Nanobody variants against a Burkholderiaceae DUF4279 protein

The target is a DUF4279 domain-containing protein from Burkholderiaceae.

Target sequence: MGRLRKTMASIRIIGDDLHPDEITSLLRCTPTESQSKGDELVGKRDGRSRIAAFGRWSLKAPAQEPGNLDAQVAWLLTATTSDLDAWQSIAARYKVDLFCGLFMDQWNDGESISAASLLALGSRHIQLDLDIYGAAIGEPEGSSTISNVRL

Starting nanobody, numbered sequentially along the chain: QVQLQESGGGLVQAGGSLRLSCAASGRTSSLYAMGWFRQAPGKEREFVAAVVWSYPVTYYADSVKGRFTISRDNAKNTVFLQMNSLKPEDTAVYYCAGSSSRNDDDFFYNPDYWGKGTQVTVSS

Folding the sequences together gives this model.
Amino acid sequence: MGRLRKTMASIRIIGDDLHPDEITSLLRCTPTESQSKGDELVGKRDGRSRIAAFGRWSLKAPAQEPGNLDAQVAWLLTATTSDLDAWQSIAARYKVDLFCGLFMDQWNDGESISAASLLALGSRHIQLDLDIYGAAIGEPEGSSTISNVRL
Amino acid sequence: QVQLQESGGGLVQAGGSLRLSCAASGRTSSLYAMGWFRQAPGKEREFVAAVVWSYPVTYYADSVKGRFTISRDNAKNTVFLQMNSLKPEDTAVYYCAGSSSRNDDDFFYNPDYWGKGTQVTVSS
């Protein structure tokens, strides 16, 4: 039985003409990152300036090691409005997802998402978007001796 | 791994229309976003339009919004750019581009795949 080594989860709201201050007001939540189309952005790694091609509002939950998507959903939904009409108005105009980074530790790992979390996300029109990273190559560590459970 | 092939370029009078196509082949299941950039003589390559493969979400440069429409045919792994109300300043080589990253920013700043380009010339 394998658990994910880590999970990362962010609510992302994206649209060509999205204005982050409007989203902040509707959700009653300050984002972790935001941009308006036309903003000058400076790349962290290369220092190059670029022009934002779209608007974005995103809120990142604390990473979980080991993985725990339900805890991250709870954190995100507590941090944002429970007003479902606000969420519906956003989703009618913009892309709304929960962007999940799933980091495997072994070749056979998994994670559960509760029915309550799925309902809460669905009620807000939040699509689940999974970005899955395999385990490190060539790593038959002692942690894998028998912990690789046959099912 | 992914090859992109543009078609549909040509010469058109100002006010006219053209439709560009880009067919993707190879390991196309890895694509997340596809779209178009253009480069006019003496200018830097610039973003034109993009569509996300799994969502009905589209992006446009301000200079083309309302005049250009991007669309896709998932069964054929093809994207289209319908260009209406063409202006002389739309004259450029149009490049199809693709990204496998699920981070939408990566298409705009570092797409993984590029086509060879197709010339669009708009005469006045």
């Amino acid at each position: 039985m394998g658990r994910l080594r880590k999970t990362m989860a962010s609510i992302r709201i994206i649209g060509d003409d999205l204005h982050p201050d409007e989203i902040t007001s509707l959700l009653r939540c300050t984002p972790t990152e935001s941009q308006s189309k036309g903003d000058e952005l400076v790349g962290k790694r290369d220092g190059r300036s670029r022009i934002a091609a779209f608007g974005r509002w995103s809120l990142k939950a604390p990473a979980q090691e080991p993985g725990n998507l339900d805890a991250q959903v709870a954190w995100l939904l507590t941090a944002t409005t429970s007003d479902l009409d606000a969420w519906q108005s956003i989703a009618a105009r913009y892309k709304v997802d929960l962007f999940c980074g799933l980091f495997m530790d072994q070749w056979n790992d998994g994670e559960s998402i509760s029915a309550a979390s799925l309902l809460a996300l669905g009620s807000r029109h939040i699509q689940l978007d999974l970005d899955i990273y395999g385990a490190a190559i060539g790593e038959p560590e002692g942690s894998s001796t028998i912990s690789n459970v046959r099912l | 791994q992914v090859q992109l092939q543009e078609s549909g370029g040509g010469l058109v009078q100002a006010g006219g229309s053209l439709r560009l196509s880009c067919a993707a082949s190879g390991r196309t299941s890895s694509l997340y976003a596809m779209g178009w950039f253009r480069q006019a003589p003496g200018k830097e390559r610039e973003f034109v339009a993009a569509v996300v493969w799994s969502y009905p979400v589209t992006y446009y440069a301000d200079s083309v919004k309302g005049r250009f429409t991007i669309s896709r045919d998932n069964a054929k792994n093809t994207v289209f750019l319908q260009m209406n109300s063409l202006k002389p300043e739309d004259t450029a080589v149009y490049y199809c581009a693709g990204s496998s990253s699920r981070n939408d920013d990566d298409f705009f700043y570092n797409p993984d795949y590029w086509g060879k380009g197709t010339q669009v010339t708009v005469s006045s």

All structures and binding effects here are computed predictions, not laboratory measurements.

Q: What does Arg102Trp, in the nanobody's CDR3, do to the starting design?

A: It is predicted to impair binding. Arg102 makes a backbone hydrogen bond to the target's Arg12, and packs against and forms a salt bridge with the target's Asp129. The variant cannot be placed reliably, but a rigid, uncharged indole is plausibly a poor substitute beside this acidic residue.

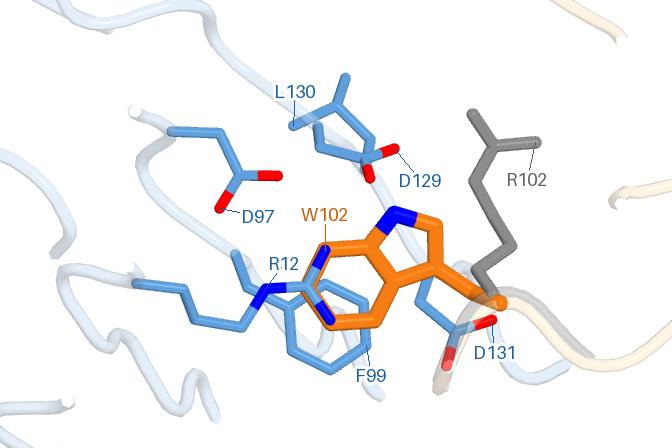
Arg102Trp laid onto the earlier pose near target Arg12, Phe99 and Asp129, with the old side chain gray, the new one orange and target residues blue. In every panel, a dashed line is a polar contact in that particular model; only those that persist from model to model count as bonds in the text.

Q: How do Asp104Gly and Tyr109Lys fare together in CDR3?

A: The modelled interface deteriorates, and no dependable pose emerges. In the starting design, Asp104 lies against the target's Ile14 and pairs with its Lys95, while Tyr109 rests on target Arg50 and hydrogen-bonds to the Ile51 backbone. Glycine removes a carboxylate and lysine brings positive charge toward an arginine, so either could be responsible.

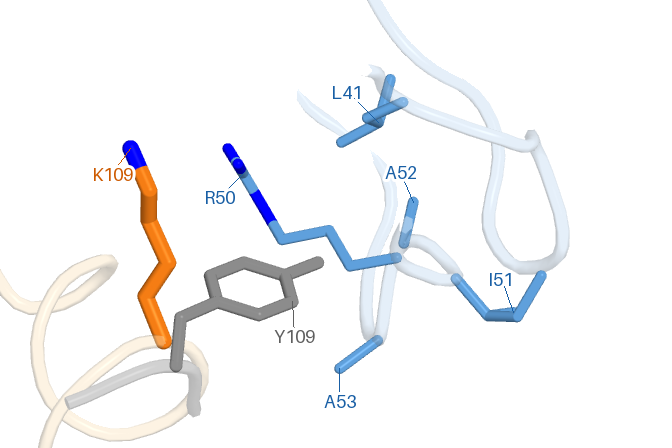
Tyr109Lys laid onto the earlier pose near target Arg50, Ile51 and Ala53.

Q: What follows from Asn103Tyr with Phe108Trp, both in CDR3?

A: Predicted binding is impaired. Asn103 only grazes the target's Arg12, whereas Phe108 sits against its Ala53 and Phe54. Both replacements are bulkier and might crowd the loop, but the variant's position is too uncertain to confirm that.

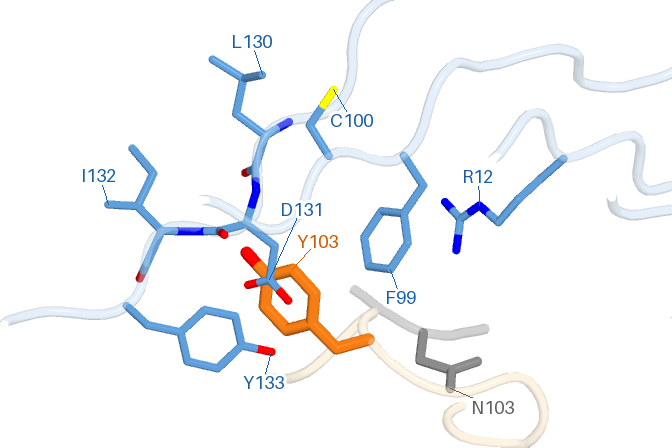
Asn103Tyr laid onto the earlier pose near target Arg12, Phe99 and Tyr133.

Q: What happens with Tyr109Trp in CDR3?

A: The modelled interface is about as good as before, and the starting design remains the current lead. Tryptophan gives up the hydrogen bond to the target's Ile51 backbone but packs against both Arg50 and Ile51. A broad aromatic face, well suited to lying along an arginine, seems able to stand in for tyrosine.

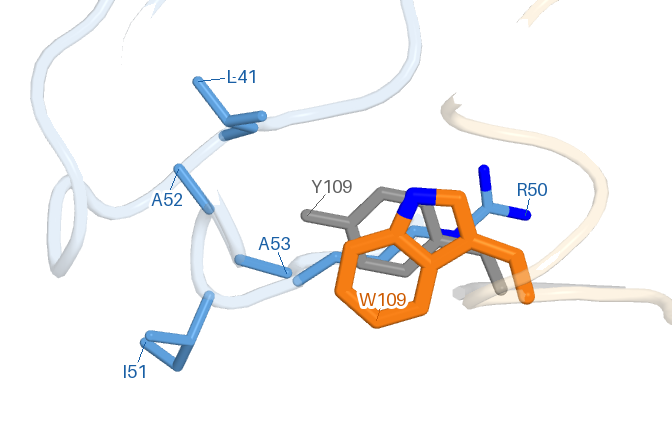
Tyr109Trp beside target Arg50, Ile51 and Ala53.

Q: How does Tyr55Lys, in CDR2, affect the design?

A: This change is predicted to impair binding. Tyr55 leans on the target's Lys95 and Gln127 and hydrogen-bonds to its Asp97. The variant has no well-defined placement; losing the ring and adding positive charge next to target Lys95 are both possible causes.

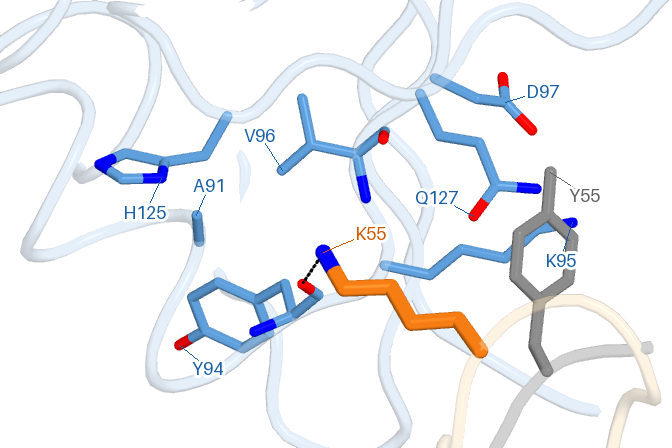
Tyr55Lys with target Lys95, Asp97 and Gln127.

Q: What is the effect of Arg102Ile in CDR3?

A: The modelled interface deteriorates, leaving the binding mode unresolved. Isoleucine is short, branched and nonpolar, so it probably cannot match arginine's reach or its attraction to the target's Asp129.

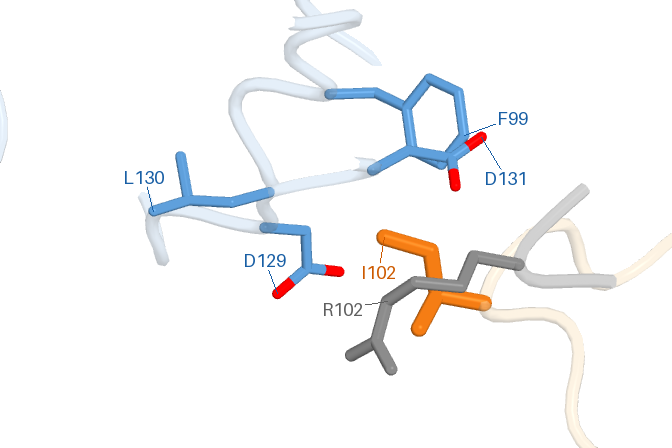
Arg102Ile with target Phe99, Asp129 and Asp131.

Q: Where do the CDR3 changes Asp105Tyr and Tyr109Gln take the design?

A: They impair predicted binding. The pair removes both the carboxylate that pairs with the target's Arg56 and the ring that covers its Arg50. With two changes and no trustworthy pose, the cost cannot be assigned to either.

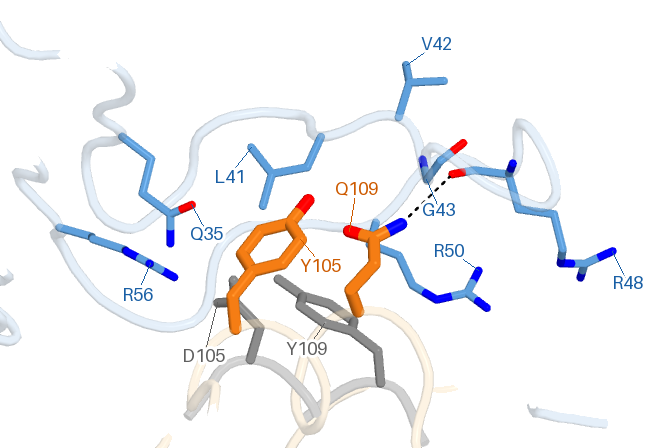
Tyr109Gln and Asp105Tyr with target Leu41, Arg50 and Arg56.

Q: What does Tyr59Phe do in CDR2?

A: The modelled interface improves greatly, and this variant becomes the current lead. Tyr59 packs against the target's Ile14 and Phe54; phenylalanine keeps those contacts and extends to Gly15 and Asp16. Removing the hydroxyl may let the ring settle closer without burying a polar group. Elsewhere, nanobody Val52 meets target Lys95, Asp104 gains a salt bridge with target Arg12, and Tyr109 hydrogen-bonds to the backbone of target Ala53.

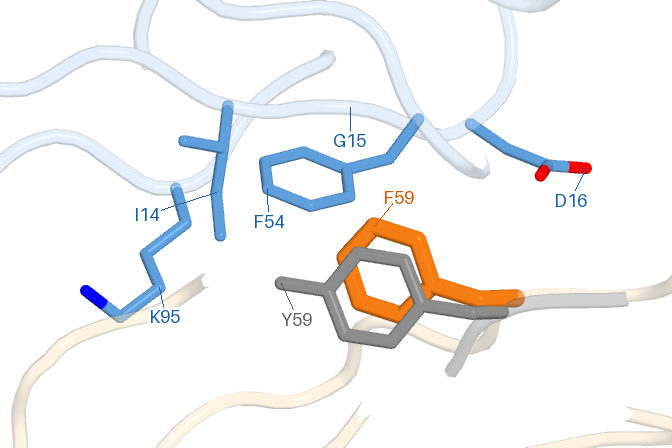
Tyr59Phe among target Ile14, Gly15, Asp16 and Phe54.

Q: How does the current lead respond to Tyr109Thr in CDR3?

A: Predicted binding is severely impaired. Threonine still touches the target's Arg50 but loses the hydrogen bond to its Ala53 backbone, and nanobody Val52 comes away from target Lys95. Since tryptophan was tolerated earlier without a hydrogen bond, the missing aromatic surface is the likelier explanation.

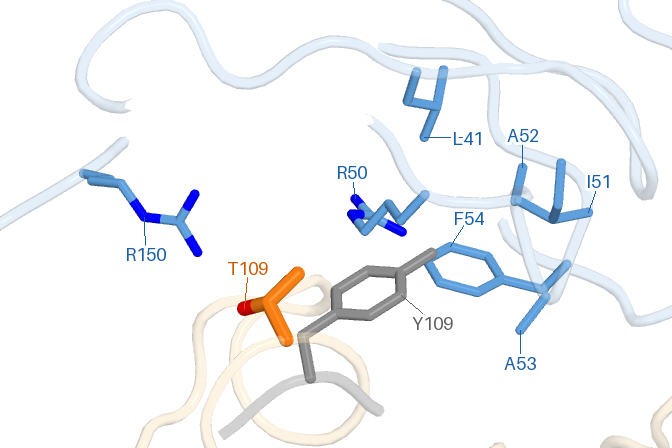
Tyr109Thr beside target Arg50, Ile51 and Ala53.

Q: What comes of Tyr55Arg in CDR2?

A: The modelled interface deteriorates. Tyrosine packs against the target's Lys95 and Gln127, while arginine merely brushes these and their neighbours. Nanobody Ser54 gains a hydrogen bond to target Gln127, but Arg102 loses its packing on target Asp129. As with lysine, a flexible cation appears a poor replacement for a ring beside target Lys95.

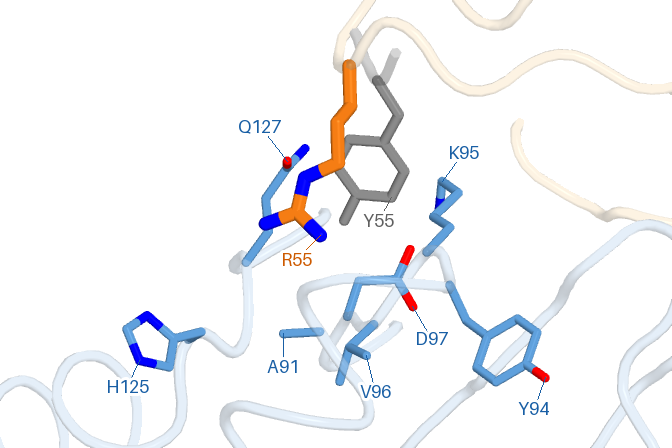
Tyr55Arg with target Tyr94, Lys95 and Gln127.

Q: How do Tyr55Phe and Phe59Trp combine in CDR2?

A: The pair is predicted to impair binding sharply, and the complex no longer takes a clear shape. Position 55 loses its hydroxyl near the target's Lys95 and Gln127, while position 59 gains bulk against target Ile14 and Phe54. Tryptophan may be too large there, but neither change is tested alone.

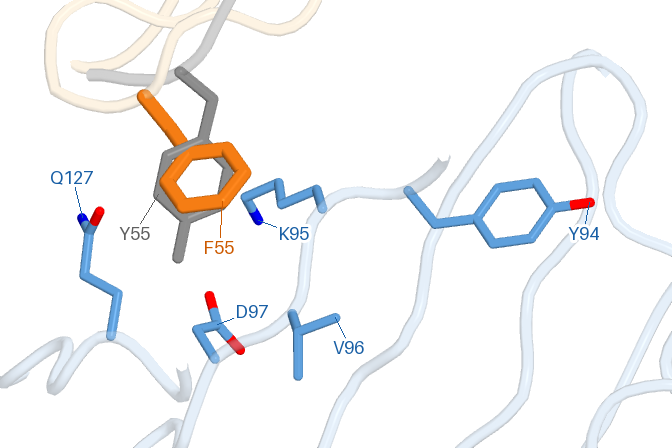
Tyr55Phe with target Lys95, Asp97 and Gln127.

Q: What does Arg102Lys in CDR3 bring?

A: Predicted binding is essentially unchanged, so the current lead stays. Lysine keeps the backbone hydrogen bond to the target's Arg12 and the packing on its Phe99, and trades contact with Asp129 for Leu130 and Asp131. Nanobody Tyr32 also loses a hydrogen bond to target Asp129. Set beside tryptophan and isoleucine, this suggests that a long, flexible, positive side chain matters more than one particular salt bridge.

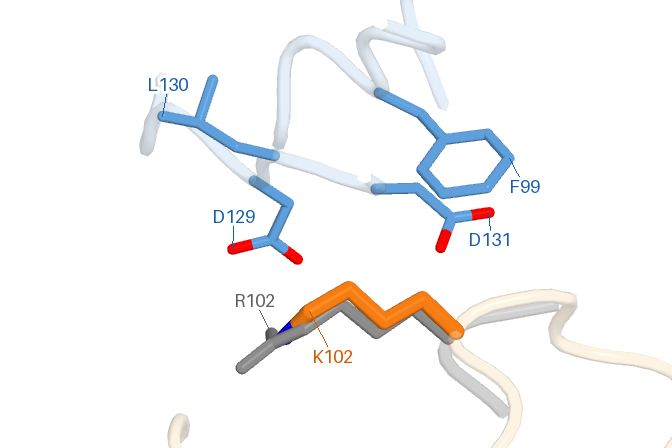
Arg102Lys with target Phe99, Asp129, Leu130 and Asp131.

Q: What is the result of Phe108Arg in CDR3?

A: The modelled interface deteriorates badly, with no credible pose. Phe108 covers the target's Ala53 and Phe54, and that nonpolar patch probably has little to offer a charged guanidinium group.

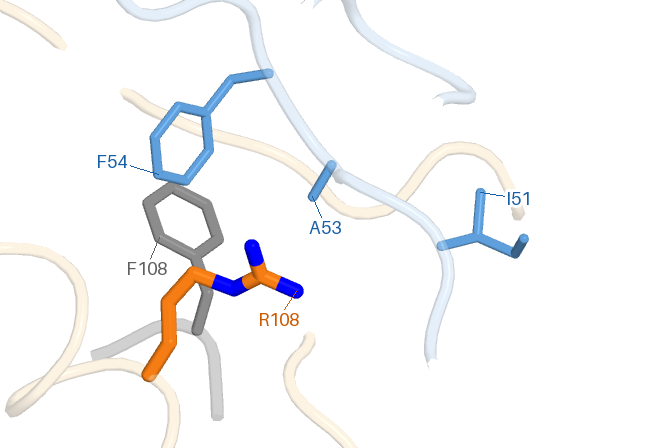
Phe108Arg with target Ile51, Ala53 and Phe54.

Q: What do Val52Leu in CDR2 and Asn103Arg in CDR3 do together?

A: They are predicted to improve binding, and both pass into the current lead. Leucine packs on the target's Lys95 as valine did, and arginine, like asparagine, only skims target Arg12 and Phe99. Nearby, nanobody Asp104 switches its salt bridge from target Arg12 to Arg56, Asp105 leaves Arg56 for target Phe54, and Arg102 loses packing on target Asp129. These exchanges do not clearly explain the gain, and neither change can take sole credit.

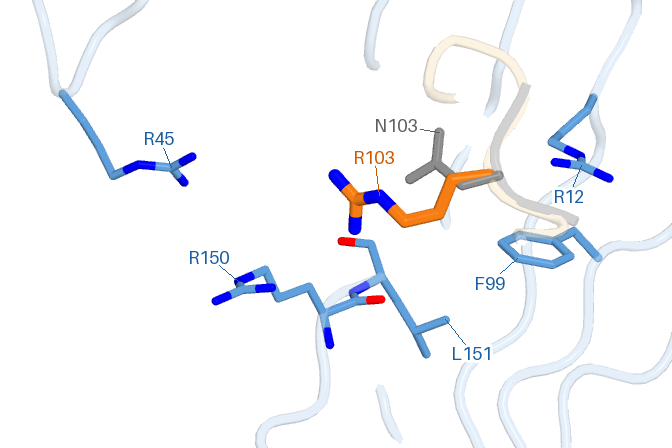
Asn103Arg near target Arg12, Phe99 and Arg150.

Q: How does the current lead fare with Tyr55Arg in CDR2 and Arg103Lys in CDR3?

A: Its modelled interface deteriorates. Lys103 packs on the target's Phe99, forms a salt bridge with Asp131 and hydrogen-bonds to Tyr133, all more than arginine managed. Arg55, however, loses tyrosine's contact with target Lys95 and finds no lasting partner. Tyr55Arg was unfavorable alone, so it is the likelier cause.

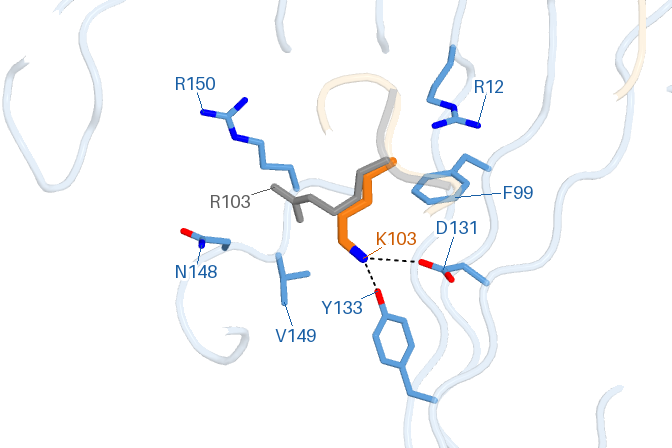
Arg103Lys with target Phe99, Asp131 and Tyr133.

Q: What does Ala33Leu do in CDR1?

A: The modelled interface improves, and the change joins the current lead. Neither alanine nor leucine holds a contact with the target, so the effect is presumably indirect, perhaps through packing that supports the nanobody's loops. Nanobody Asp104 and Asp105 regain salt bridges with target Arg12 and Arg56, respectively. Meanwhile Arg102 loses its salt bridge with target Asp129, and Asp105 leaves target Phe54.

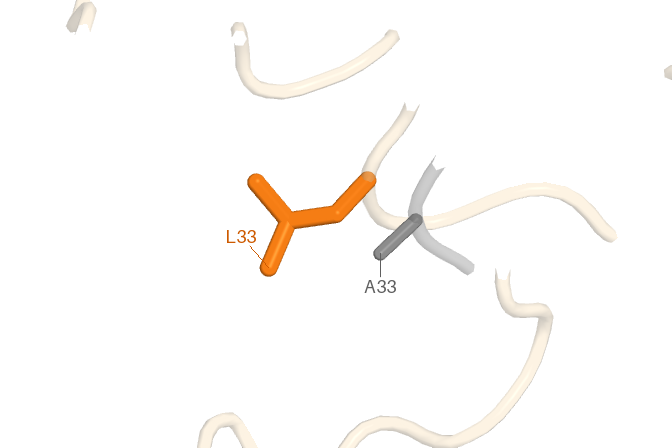
Ala33Leu, with no target residue close enough to be drawn.

Q: What follows from Tyr32Asn in CDR1 with Arg102Leu in CDR3?

A: Predicted binding is greatly impaired. Tyr32 hydrogen-bonds to the target's Arg12 and Lys95, whereas the shorter asparagine scarcely reaches Lys95. Leu102 preserves arginine's backbone hydrogen bond to target Arg12 and its packing on Phe99 and Asp129, but carries no charge. Nanobody Asp105 also loses its salt bridge with target Arg56. The contacts point toward position 32, though earlier results with uncharged residues at 102 suggest that both changes could contribute.

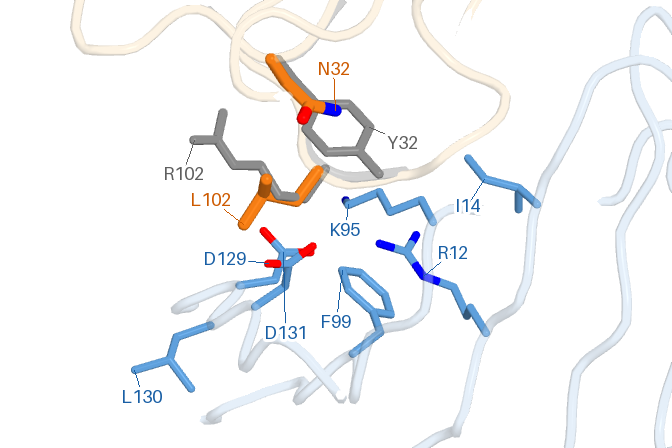
Arg102Leu and Tyr32Asn with target Arg12, Lys95, Phe99 and Asp129.

The best design overall carries Ala33Leu, Val52Leu, Tyr59Phe and Asn103Arg. Its interface is modelled with confidence, and it is predicted to bind far better than the starting nanobody.

Final sequence: QVQLQESGGGLVQAGGSLRLSCAASGRTSSLYLMGWFRQAPGKEREFVAAVLWSYPVTFYADSVKGRFTISRDNAKNTVFLQMNSLKPEDTAVYYCAGSSSRRDDDFFYNPDYWGKGTQVTVSS

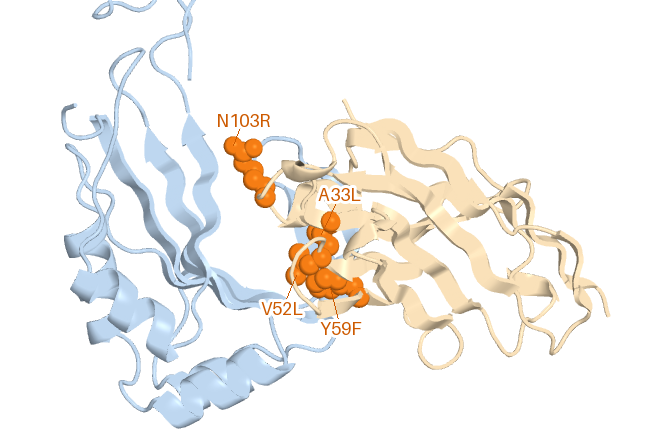
The whole final complex, with the target pale blue, the nanobody pale orange and side chains that differ from the start as orange spheres.

The predictions favor a binder that covers this target with aromatic rings. Nanobody position 59 does best with phenylalanine against target Ile14, Gly15, Asp16 and Phe54. Position 108 suits phenylalanine over target Ala53 and Phe54, and position 109 suits tyrosine or tryptophan along target Arg50. Around the target's Lys95, the favored arrangement has Tyr55, Leu52 and Val57 packing against it and Tyr32 hydrogen-bonding to it.

Charge complements the rings. Nanobody position 102 favors arginine or lysine near target Phe99 and Asp129, and in the final model Arg103 reaches target Phe99 and Tyr133. Nanobody Asp104 and Asp105 meet the target's basic cluster of Arg12, Arg50 and Arg56, although neither is tested alone. In the framework, which goes unvaried, Asp62 and Lys65 pair with target Lys37 and Asp16, respectively. Behind the interface, leucine is preferred to alanine at nanobody position 33.

The predictions argue against positive side chains at nanobody positions 55 and 108, a small residue at 109, and tryptophan or isoleucine at 102. Extra bulk at 59 or 108, a shorter residue at 32 and loss of the CDR3 aspartates also call for caution, though that evidence comes only from paired changes.